A tryptophan on a strand was the lone aromatic residue in a heavily charged, largely helical site on the target, a DUF2188 domain-containing protein from Candidatus Peregrinibacteria. The binder was an antibody Fv. Binding was never measured, and every structure and outcome described here is a computed prediction.

Target sequence: MWFKCTPQRFVSHRKHDDKWIVKLAGAQRAAAVTEKKVDAVDIGRDIARRNKEELVIKDMKGRIQQKDSYGHDPRNISG

Starting design: VH: DVQLQQSGAELVRPGASVKLSCKASGYTSTNNRMHWVKQTPVHGLEWIGAINSHFGNTAYSQKFKGKATKTADKSSSTAYMELRSLTSEDSAVYYCTISGFFDGDLRYWGQGTLVTVSS VL: DIVMTQSPKSMSMSVGERVTLSCKASENVRSSLSWYQQKPEQSPKLLIYGASNRYTGVPDRFTGSGSATDFTLTLSSVQAEDLADYYCGQDYDYPFTFGAGTKLELK

Predicted structure:
Amino acid sequence: MWFKCTPQRFVSHRKHDDKWIVKLAGAQRAAAVTEKKVDAVDIGRDIARRNKEELVIKDMKGRIQQKDSYGHDPRNISG
Amino acid sequence: DVQLQQSGAELVRPGASVKLSCKASGYTSTNNRMHWVKQTPVHGLEWIGAINSHFGNTAYSQKFKGKATKTADKSSSTAYMELRSLTSEDSAVYYCTISGFFDGDLRYWGQGTLVTVSS
Amino acid sequence: DIVMTQSPKSMSMSVGERVTLSCKASENVRSSLSWYQQKPEQSPKLLIYGASNRYTGVPDRFTGSGSATDFTLTLSSVQAEDLADYYCGQDYDYPFTFGAGTKLELK
Repeated sequence: MWFKCTPQRFVSHRKHDDKWIVKLAGAQRAAAVTEKKVDAVDIGRDIARRNKEELVIKDMKGRIQQKDSYGHDPRNISG
Repeated sequence: DVQLQQSGAELVRPGASVKLSCKASGYTSTNNRMHWVKQTPVHGLEWIGAINSHFGNTAYSQKFKGKATKTADKSSSTAYMELRSLTSEDSAVYYCTISGFFDGDLRYWGQGTLVTVSS
Repeated sequence: DIVMTQSPKSMSMSVGERVTLSCKASENVRSSLSWYQQKPEQSPKLLIYGASNRYTGVPDRFTGSGSATDFTLTLSSVQAEDLADYYCGQDYDYPFTFGAGTKLELK
């Protein structure tokens, strides 16, 4: 049995300036800051896909709306 | 001066699949979002989804997940959308349209492709 | 999904009249709101982007205003060529969504 520790890439709303941020869990700096949520989602998904991370998209209230895992090649998932 | 040329009208039977195409020409940009929009008299304009040409990411309306699959061919500036398991509810005009890299302003529209699903 | 509600559904006008069309979003979309014109048997055309910016070639009689949830499109003096359906659409959050449209007719 293998434990899989997939890094998480967050797309979340930053309340004080009403912007959306793309940030790796535990990082001090955001990878991107955008005005529109759609742009943060696109950027975050590209980064998560390229770096084999889990993309976690939060709503305005910080609730998780969507998680997409890129940590495994989909073809490696046994039926 | 971007032009979007869509494939011709389709008359298809229920249960079939159809693949629509949209070719961009003119001032080509590789950094955009290409969208598909469905139009019916009953529901008006409905956004189906987009492909981001720079990242290759796709986004779908939840309503069309499983119904529509989008792909692109960067070498020919052509986007494709396949509609599966067609029903009469899929009869519509389908537009391709392009927005900029960081905006959702749908600036360029194809002429539309009429899909008619009938027995 | 963010619901876009347009009113009125339709409107009959005389040439030269001032017209105001309403678009309301179910959530705050900031200024991520566009207006589209569609004439019979034609594709939609962008009129206004970012709530208030006229797209290239759009006459000055078209004015977009509003922010957050309440938006208007105003025609200061309707012309015969303005007969069309008018749609608003938001691009703040996926999925992109449109209003049901307002049909503008001449008397």

Numbering is sequential along each chain, with no antibody scheme applied. Binder residues are marked heavy or light, and all others belong to the target. Each variant was made from the parent sequence, meaning the best design up to that point.

The first variant combined heavy R33K/light D91Y. Heavy R33, in CDR-H1, formed salt bridges with target D39 and D42, while light D91, in CDR-L3, paired with target K36. The mutations left predicted affinity about as it was, and the parent sequence stayed. The lysine reached only D42, and the tyrosine rested against K36. Keeping a positive charge beside the acidic helix may have been enough to preserve the fit.

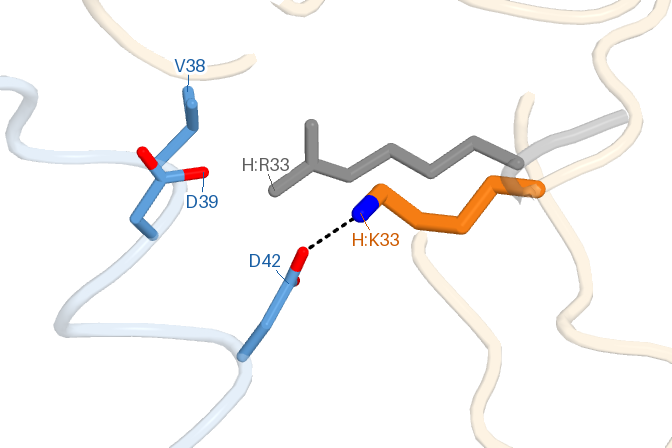
Heavy R33K beside target V38, D39 and D42, with the old side chain in gray, the new one in orange and target residues in blue. Here and below, any dashes link polar atoms that lie close in one sampled model; the text counts only contacts that most of the models share.

Heavy R33H/light D93V changed the same arginine along with a CDR-L3 aspartate that lay against target K37 and paired with its charge. Relative to the parent sequence, this was predicted to strongly disfavor complex formation, and it was dropped. The variant could not be placed reliably on the target. Histidine is short and mostly neutral, and valine is nonpolar, so the likely cost was losing charge pairing on both chains at once.

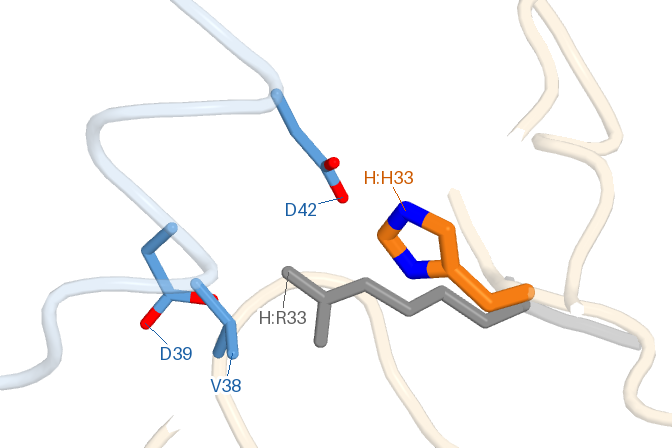
Heavy R33H, laid onto the parent's pose, with target V38, D39 and D42.

Light D91K/Y94R replaced the partner of target K36 and a tyrosine that covered V38, V41 and D42 and hydrogen bonded to D42. Introducing the pair sharply lowered predicted affinity, so neither was kept. No dependable binding geometry emerged. A lysine facing K36 could be repelled, and arginine is a poor substitute for a ring lying over valines, but their separate effects were unknown.

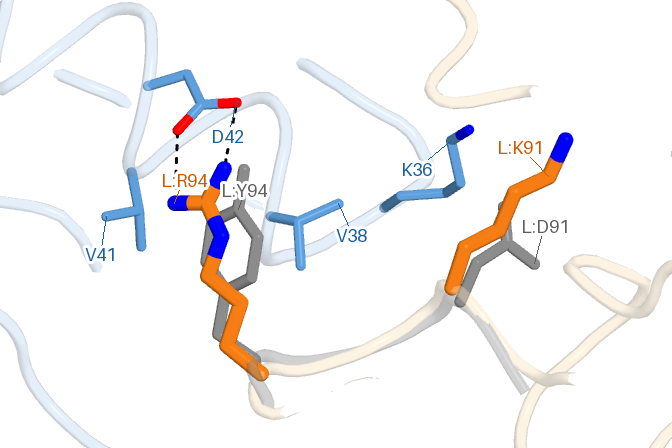
Light Y94R and light D91K with target K36, V38, V41 and D42.

In heavy F102Y/light Y92H, the original CDR-H3 phenylalanine leaned on target D39. Light Y92 hydrogen bonded to W20, lay against K36 and made backbone hydrogen bonds with K37 and V38. Computed binding was weaker, and the parent sequence stood. The histidine kept the backbone bonds and touched W20, but lacked the hydrogen bond to it and the K36 contact. Heavy Y102 traded the D39 contact for a backbone hydrogen bond to K36. The smaller ring at light 92 may have filled its space less well, although either mutation could have been responsible.

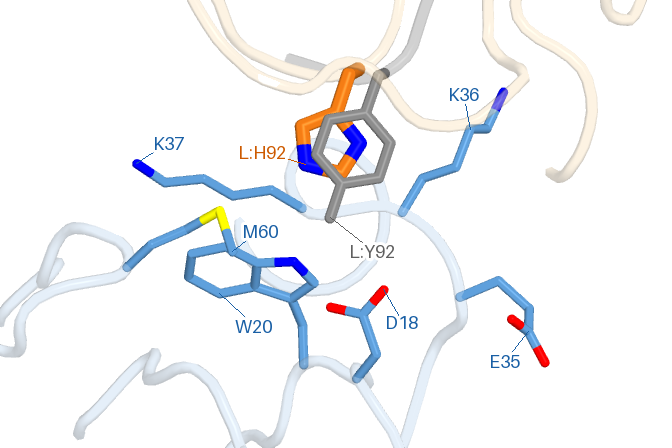
Light Y92H among target D18, W20, E35, K36, K37 and M60.

Heavy S29F/F102G altered a CDR-H1 serine with no lasting target contact and removed the ring beside D39. With these mutations, binding was expected to be better, and the variant became the parent sequence. Heavy F29 also made no consistent contact, and heavy G102 only grazed K36 and D39. The contacts did not explain the gain, though glycine might have let CDR-H3 settle more easily.

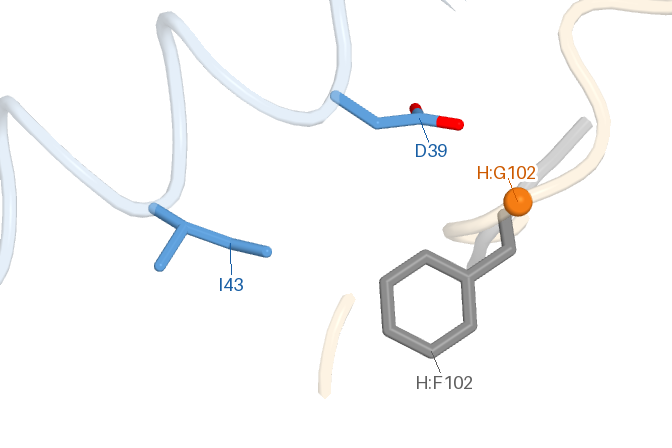
Heavy F102G near target D39 and I43.

Heavy N57T/light S32D came next. The CDR-H2 asparagine touched target R45 and hydrogen bonded to R49, and the CDR-L1 serine sat against K36. The pair greatly weakened predicted affinity and was set aside. The threonine lay along R45 and D46, and the aspartate formed a salt bridge with K36, but light Y92 lost its W20 hydrogen bond, its K36 contact and its backbone bond to K37. The added charge may have unsettled the area around K36, where light D91 and heavy D103 already supplied acids.

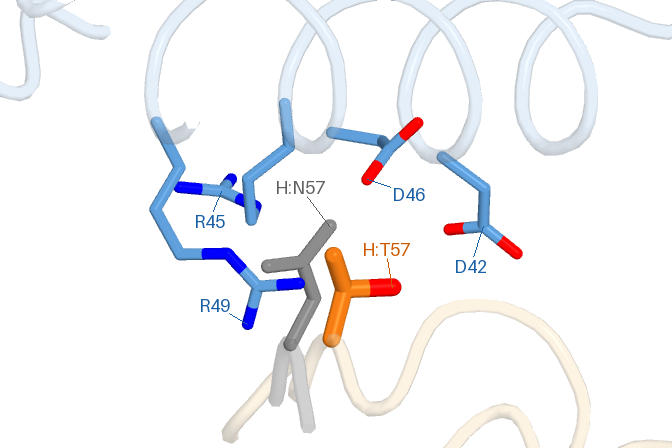
Heavy N57T with target D42, R45, D46 and R49.

Heavy D103F/light Y92R exchanged an aspartate that only brushed target K36 and the tyrosine that engaged W20 and K36 through V38. Compared with the parent sequence, the modelled complex was strongly disfavored, and the variant was discarded. Its placement was too uncertain to read contacts from. An arginine close to K36 and K37 was a plausible liability, though the phenylalanine could have contributed.

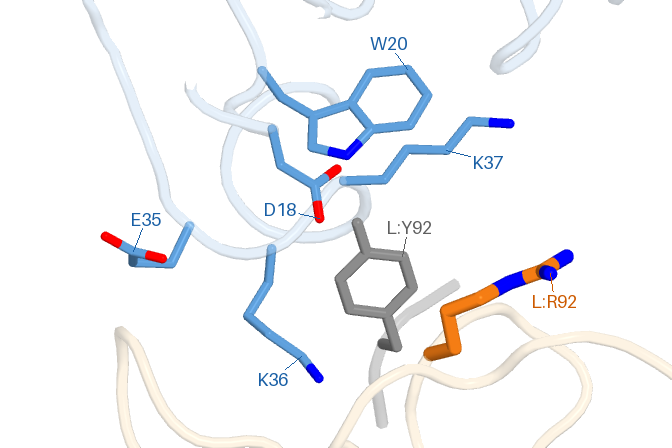
Light Y92R with target D18, W20, E35, K36 and K37.

Heavy F55L/light S32D again changed the serine beside target K36, now with a CDR-H2 phenylalanine that rested on D46 and bonded through its backbone to R49. Introducing them lowered predicted affinity by a wide margin, and the parent sequence was retained. The leucine kept both contacts and also reached D42. Light D32 paired with K36, and light Y92 shifted against W20 and K37, again losing its hydrogen bonds to them. The repeated pattern cast suspicion on light S32D in this background.

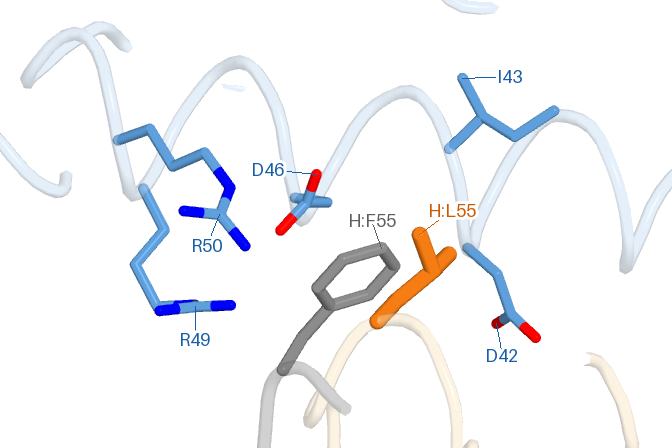
Heavy F55L with target D42, I43, D46, R49 and R50.

Heavy N57T/D103Q replaced the asparagine at target R45 and R49 and the aspartate at the fringe of K36. Computed binding was tighter, and both mutations entered the parent sequence. The threonine again lay along R45 and D46, while the glutamine scarcely reached K36. Threonine was evidently acceptable here, and removing an acid near light D91 may have eased repulsion, but neither mutation was tested alone.

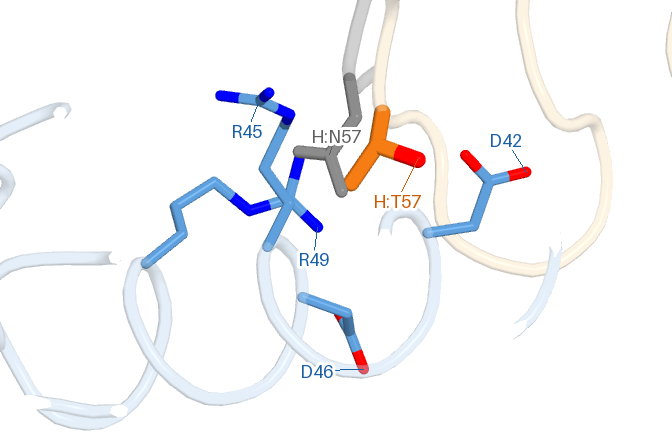
Heavy N57T alongside target D42, R45, D46 and R49.

Heavy F55L/G104S was then combined with light S31K/S32D. In this parent, heavy F55 covered target D42, I43 and D46, heavy G104 skimmed K36, light S32 touched K36, and light S31 had no regular partner. With all four made, predicted binding was better, and they were carried forward. The leucine preserved the ring's contacts, heavy S104 met K36, and light K31 found no stable partner. Light D32 took over the K36 salt bridge from light D91, and light Y92 again lost its W20 hydrogen bond, so that loss alone could hardly explain the earlier setbacks. Light D32 may have become acceptable because heavy 103 was now neutral, or because a lysine lay next to it.

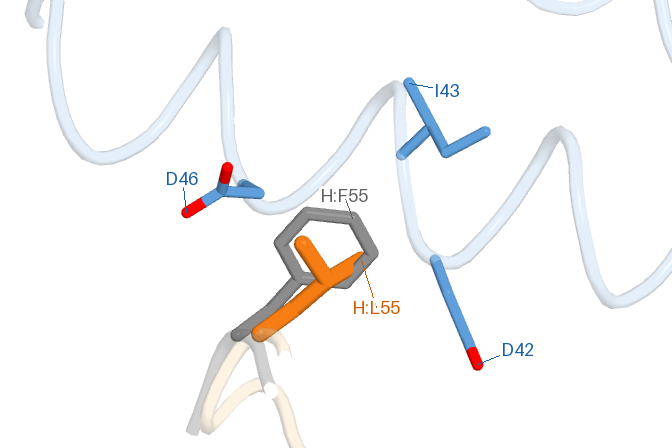
Heavy F55L with target D42, I43 and D46.

Heavy Q103D/light R30Y restored the acid at the edge of target K36 and replaced an arginine that bridged to D18 and E35 and touched M60. This severely weakened predicted affinity and was not adopted. The tyrosine hydrogen bonded to D18 and still met M60, but no longer engaged E35, while heavy D103 hardly contacted K36. The lost salt bridges were one possible cause. Another was the return of heavy D103 alongside light D32, a combination that had already fared badly twice.

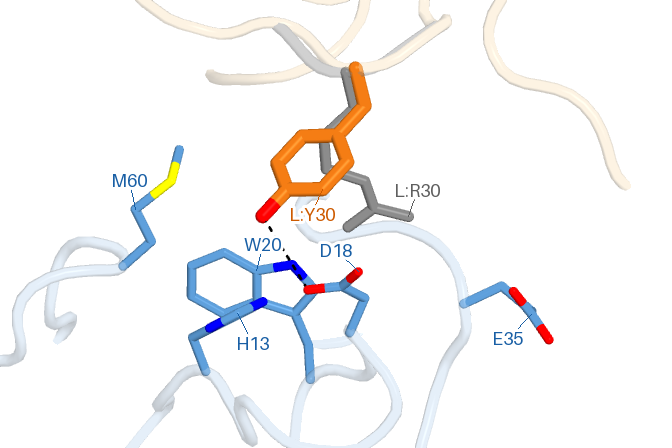
Light R30Y with target H13, D18, W20, E35 and M60.

Heavy Q103Y/light Y92V changed the glutamine near target K36 and the tyrosine now nestled among W20, K37 and M60. Against the parent sequence, the prediction heavily disfavored complex formation, and the variant was dropped. The valine made only glancing contact with K37 and V38, and heavy Y103 remained peripheral. New contacts from heavy F101 and heavy G102 to D39 did not compensate. Valine was probably too short to fill the ring's place.

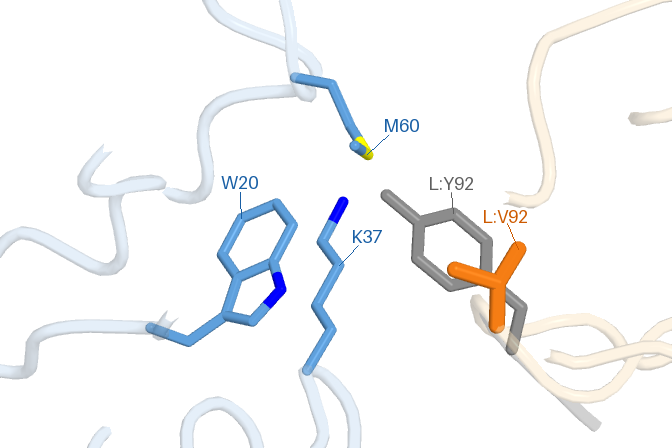
Light Y92V with target W20, K37 and M60.

Heavy T57N/light D93M reverted the threonine on target R45 and D46 and replaced the aspartate that paired with K37 and hydrogen bonded to Q65. Introducing them kept predicted affinity about level, and the parent sequence was unchanged. The asparagine hydrogen bonded to R49 and the D42 backbone, and the methionine rested on Q65. The K37 salt bridge thus looked dispensable, unless other gains masked its loss, which hinted that heavy R33H had been the costlier half of its earlier pairing.

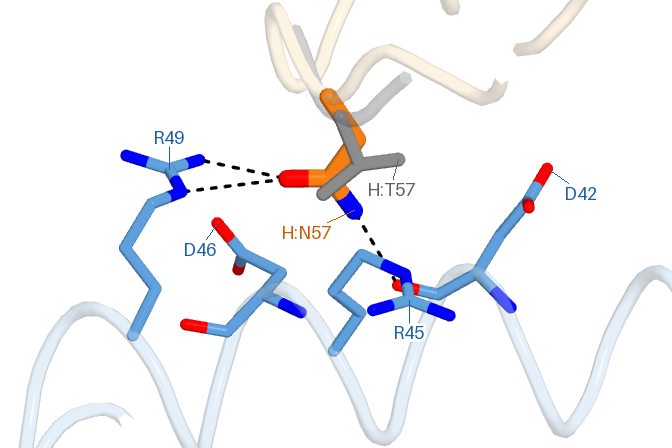
Heavy T57N with target D42, R45, D46 and R49.

Heavy S104R with light R30H/D32W/Y92M replaced the serine and aspartate at target K36, the arginine at D18 and E35, and the tyrosine beside W20. Computed binding was far weaker, and none was retained. No trustworthy arrangement of the complex was found. Removing an acid from K36 while adding positive charge and bulk nearby was probably unfavorable, as was losing the tyrosine ring, but the blame could not be divided.

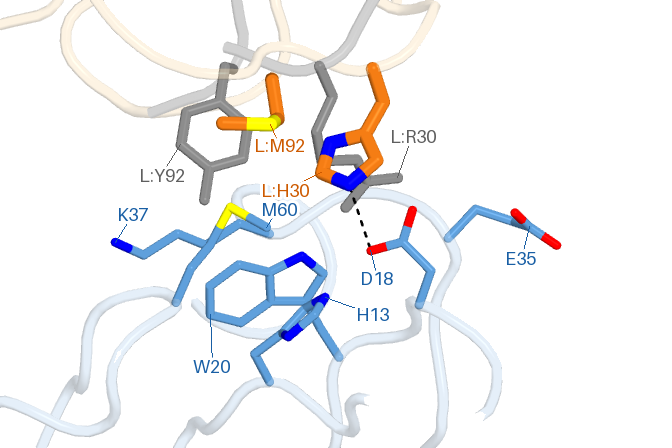
Light R30H and light Y92M with target H13, D18, W20, E35, K37 and M60.

Heavy S104T/light R30G added a methyl group to the serine on target K36 and removed the side chain spanning D18, E35 and M60. With these mutations, binding was expected to be comparable, and the parent sequence stayed. The glycine made no persistent contact, whereas the threonine touched both K36 and V38, and heavy F101 settled on D39 and I43. Either the arginine's salt bridges were worth little, or the added CDR-H3 contacts offset their loss.

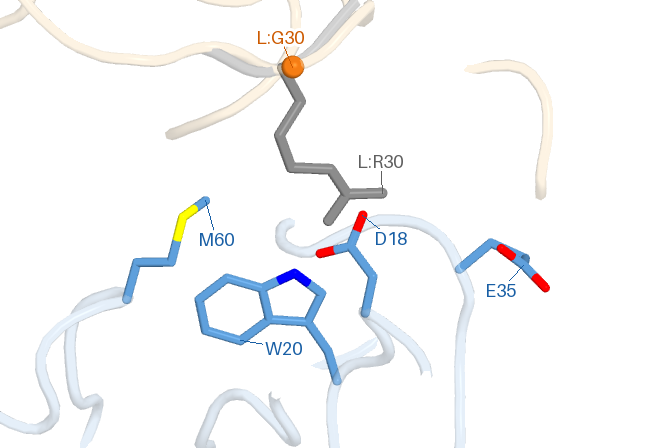
Light R30G with target D18, W20, E35 and M60.

The best design overall carried heavy S29F/F55L/N57T/F102G/D103Q/G104S and light S31K/S32D. It was predicted to bind far better than the starting design, with a confidently modelled interface.

Final design: VH: DVQLQQSGAELVRPGASVKLSCKASGYTFTNNRMHWVKQTPVHGLEWIGAINSHLGTTAYSQKFKGKATKTADKSSSTAYMELRSLTSEDSAVYYCTISGFGQSDLRYWGQGTLVTVSS VL: DIVMTQSPKSMSMSVGERVTLSCKASENVRKDLSWYQQKPEQSPKLLIYGASNRYTGVPDRFTGSGSATDFTLTLSSVQAEDLADYYCGQDYDYPFTFGAGTKLELK

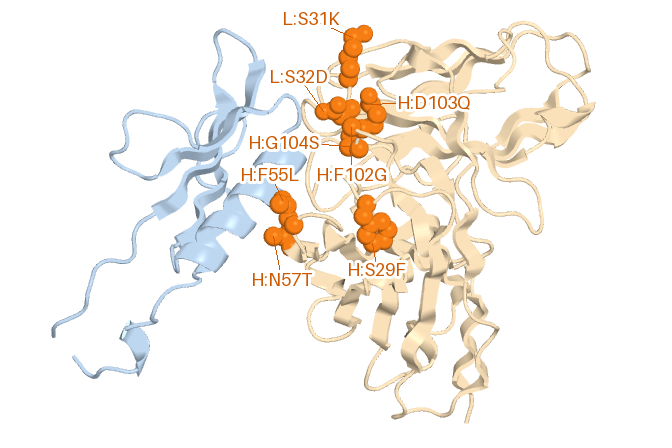
The whole final complex, with the target in pale blue, the binder in pale orange and side chains that differ from the start as orange spheres.

The predictions favored a binder that matched the site's charges and kept aromatic rings in CDR-L3. Target D39 and D42 called for a positive side chain at heavy 33, supported by hydrogen bonds to D42 from heavy N52 and light Y94. Light Y94 and light F96 covered V38, and tyrosine at light 92 filled the space among W20, K37 and M60, where every variant that replaced it fared worse. Leucine or phenylalanine at heavy 55 and threonine or asparagine at heavy 57 suited the helix from D42 to R49. Target K36 was best served by an acidic partner at light 32, with small residues at heavy 102 and 104 and a neutral glutamine at heavy 103. The salt bridges from light R30 and light D93 appeared more negotiable.

Because mutations always came in groups, the liabilities remained inferences. The predictions argued against losing the charge at heavy 33, against positive residues at light 91, 92 or 94 or heavy 104, and against combining light D32 with heavy D103.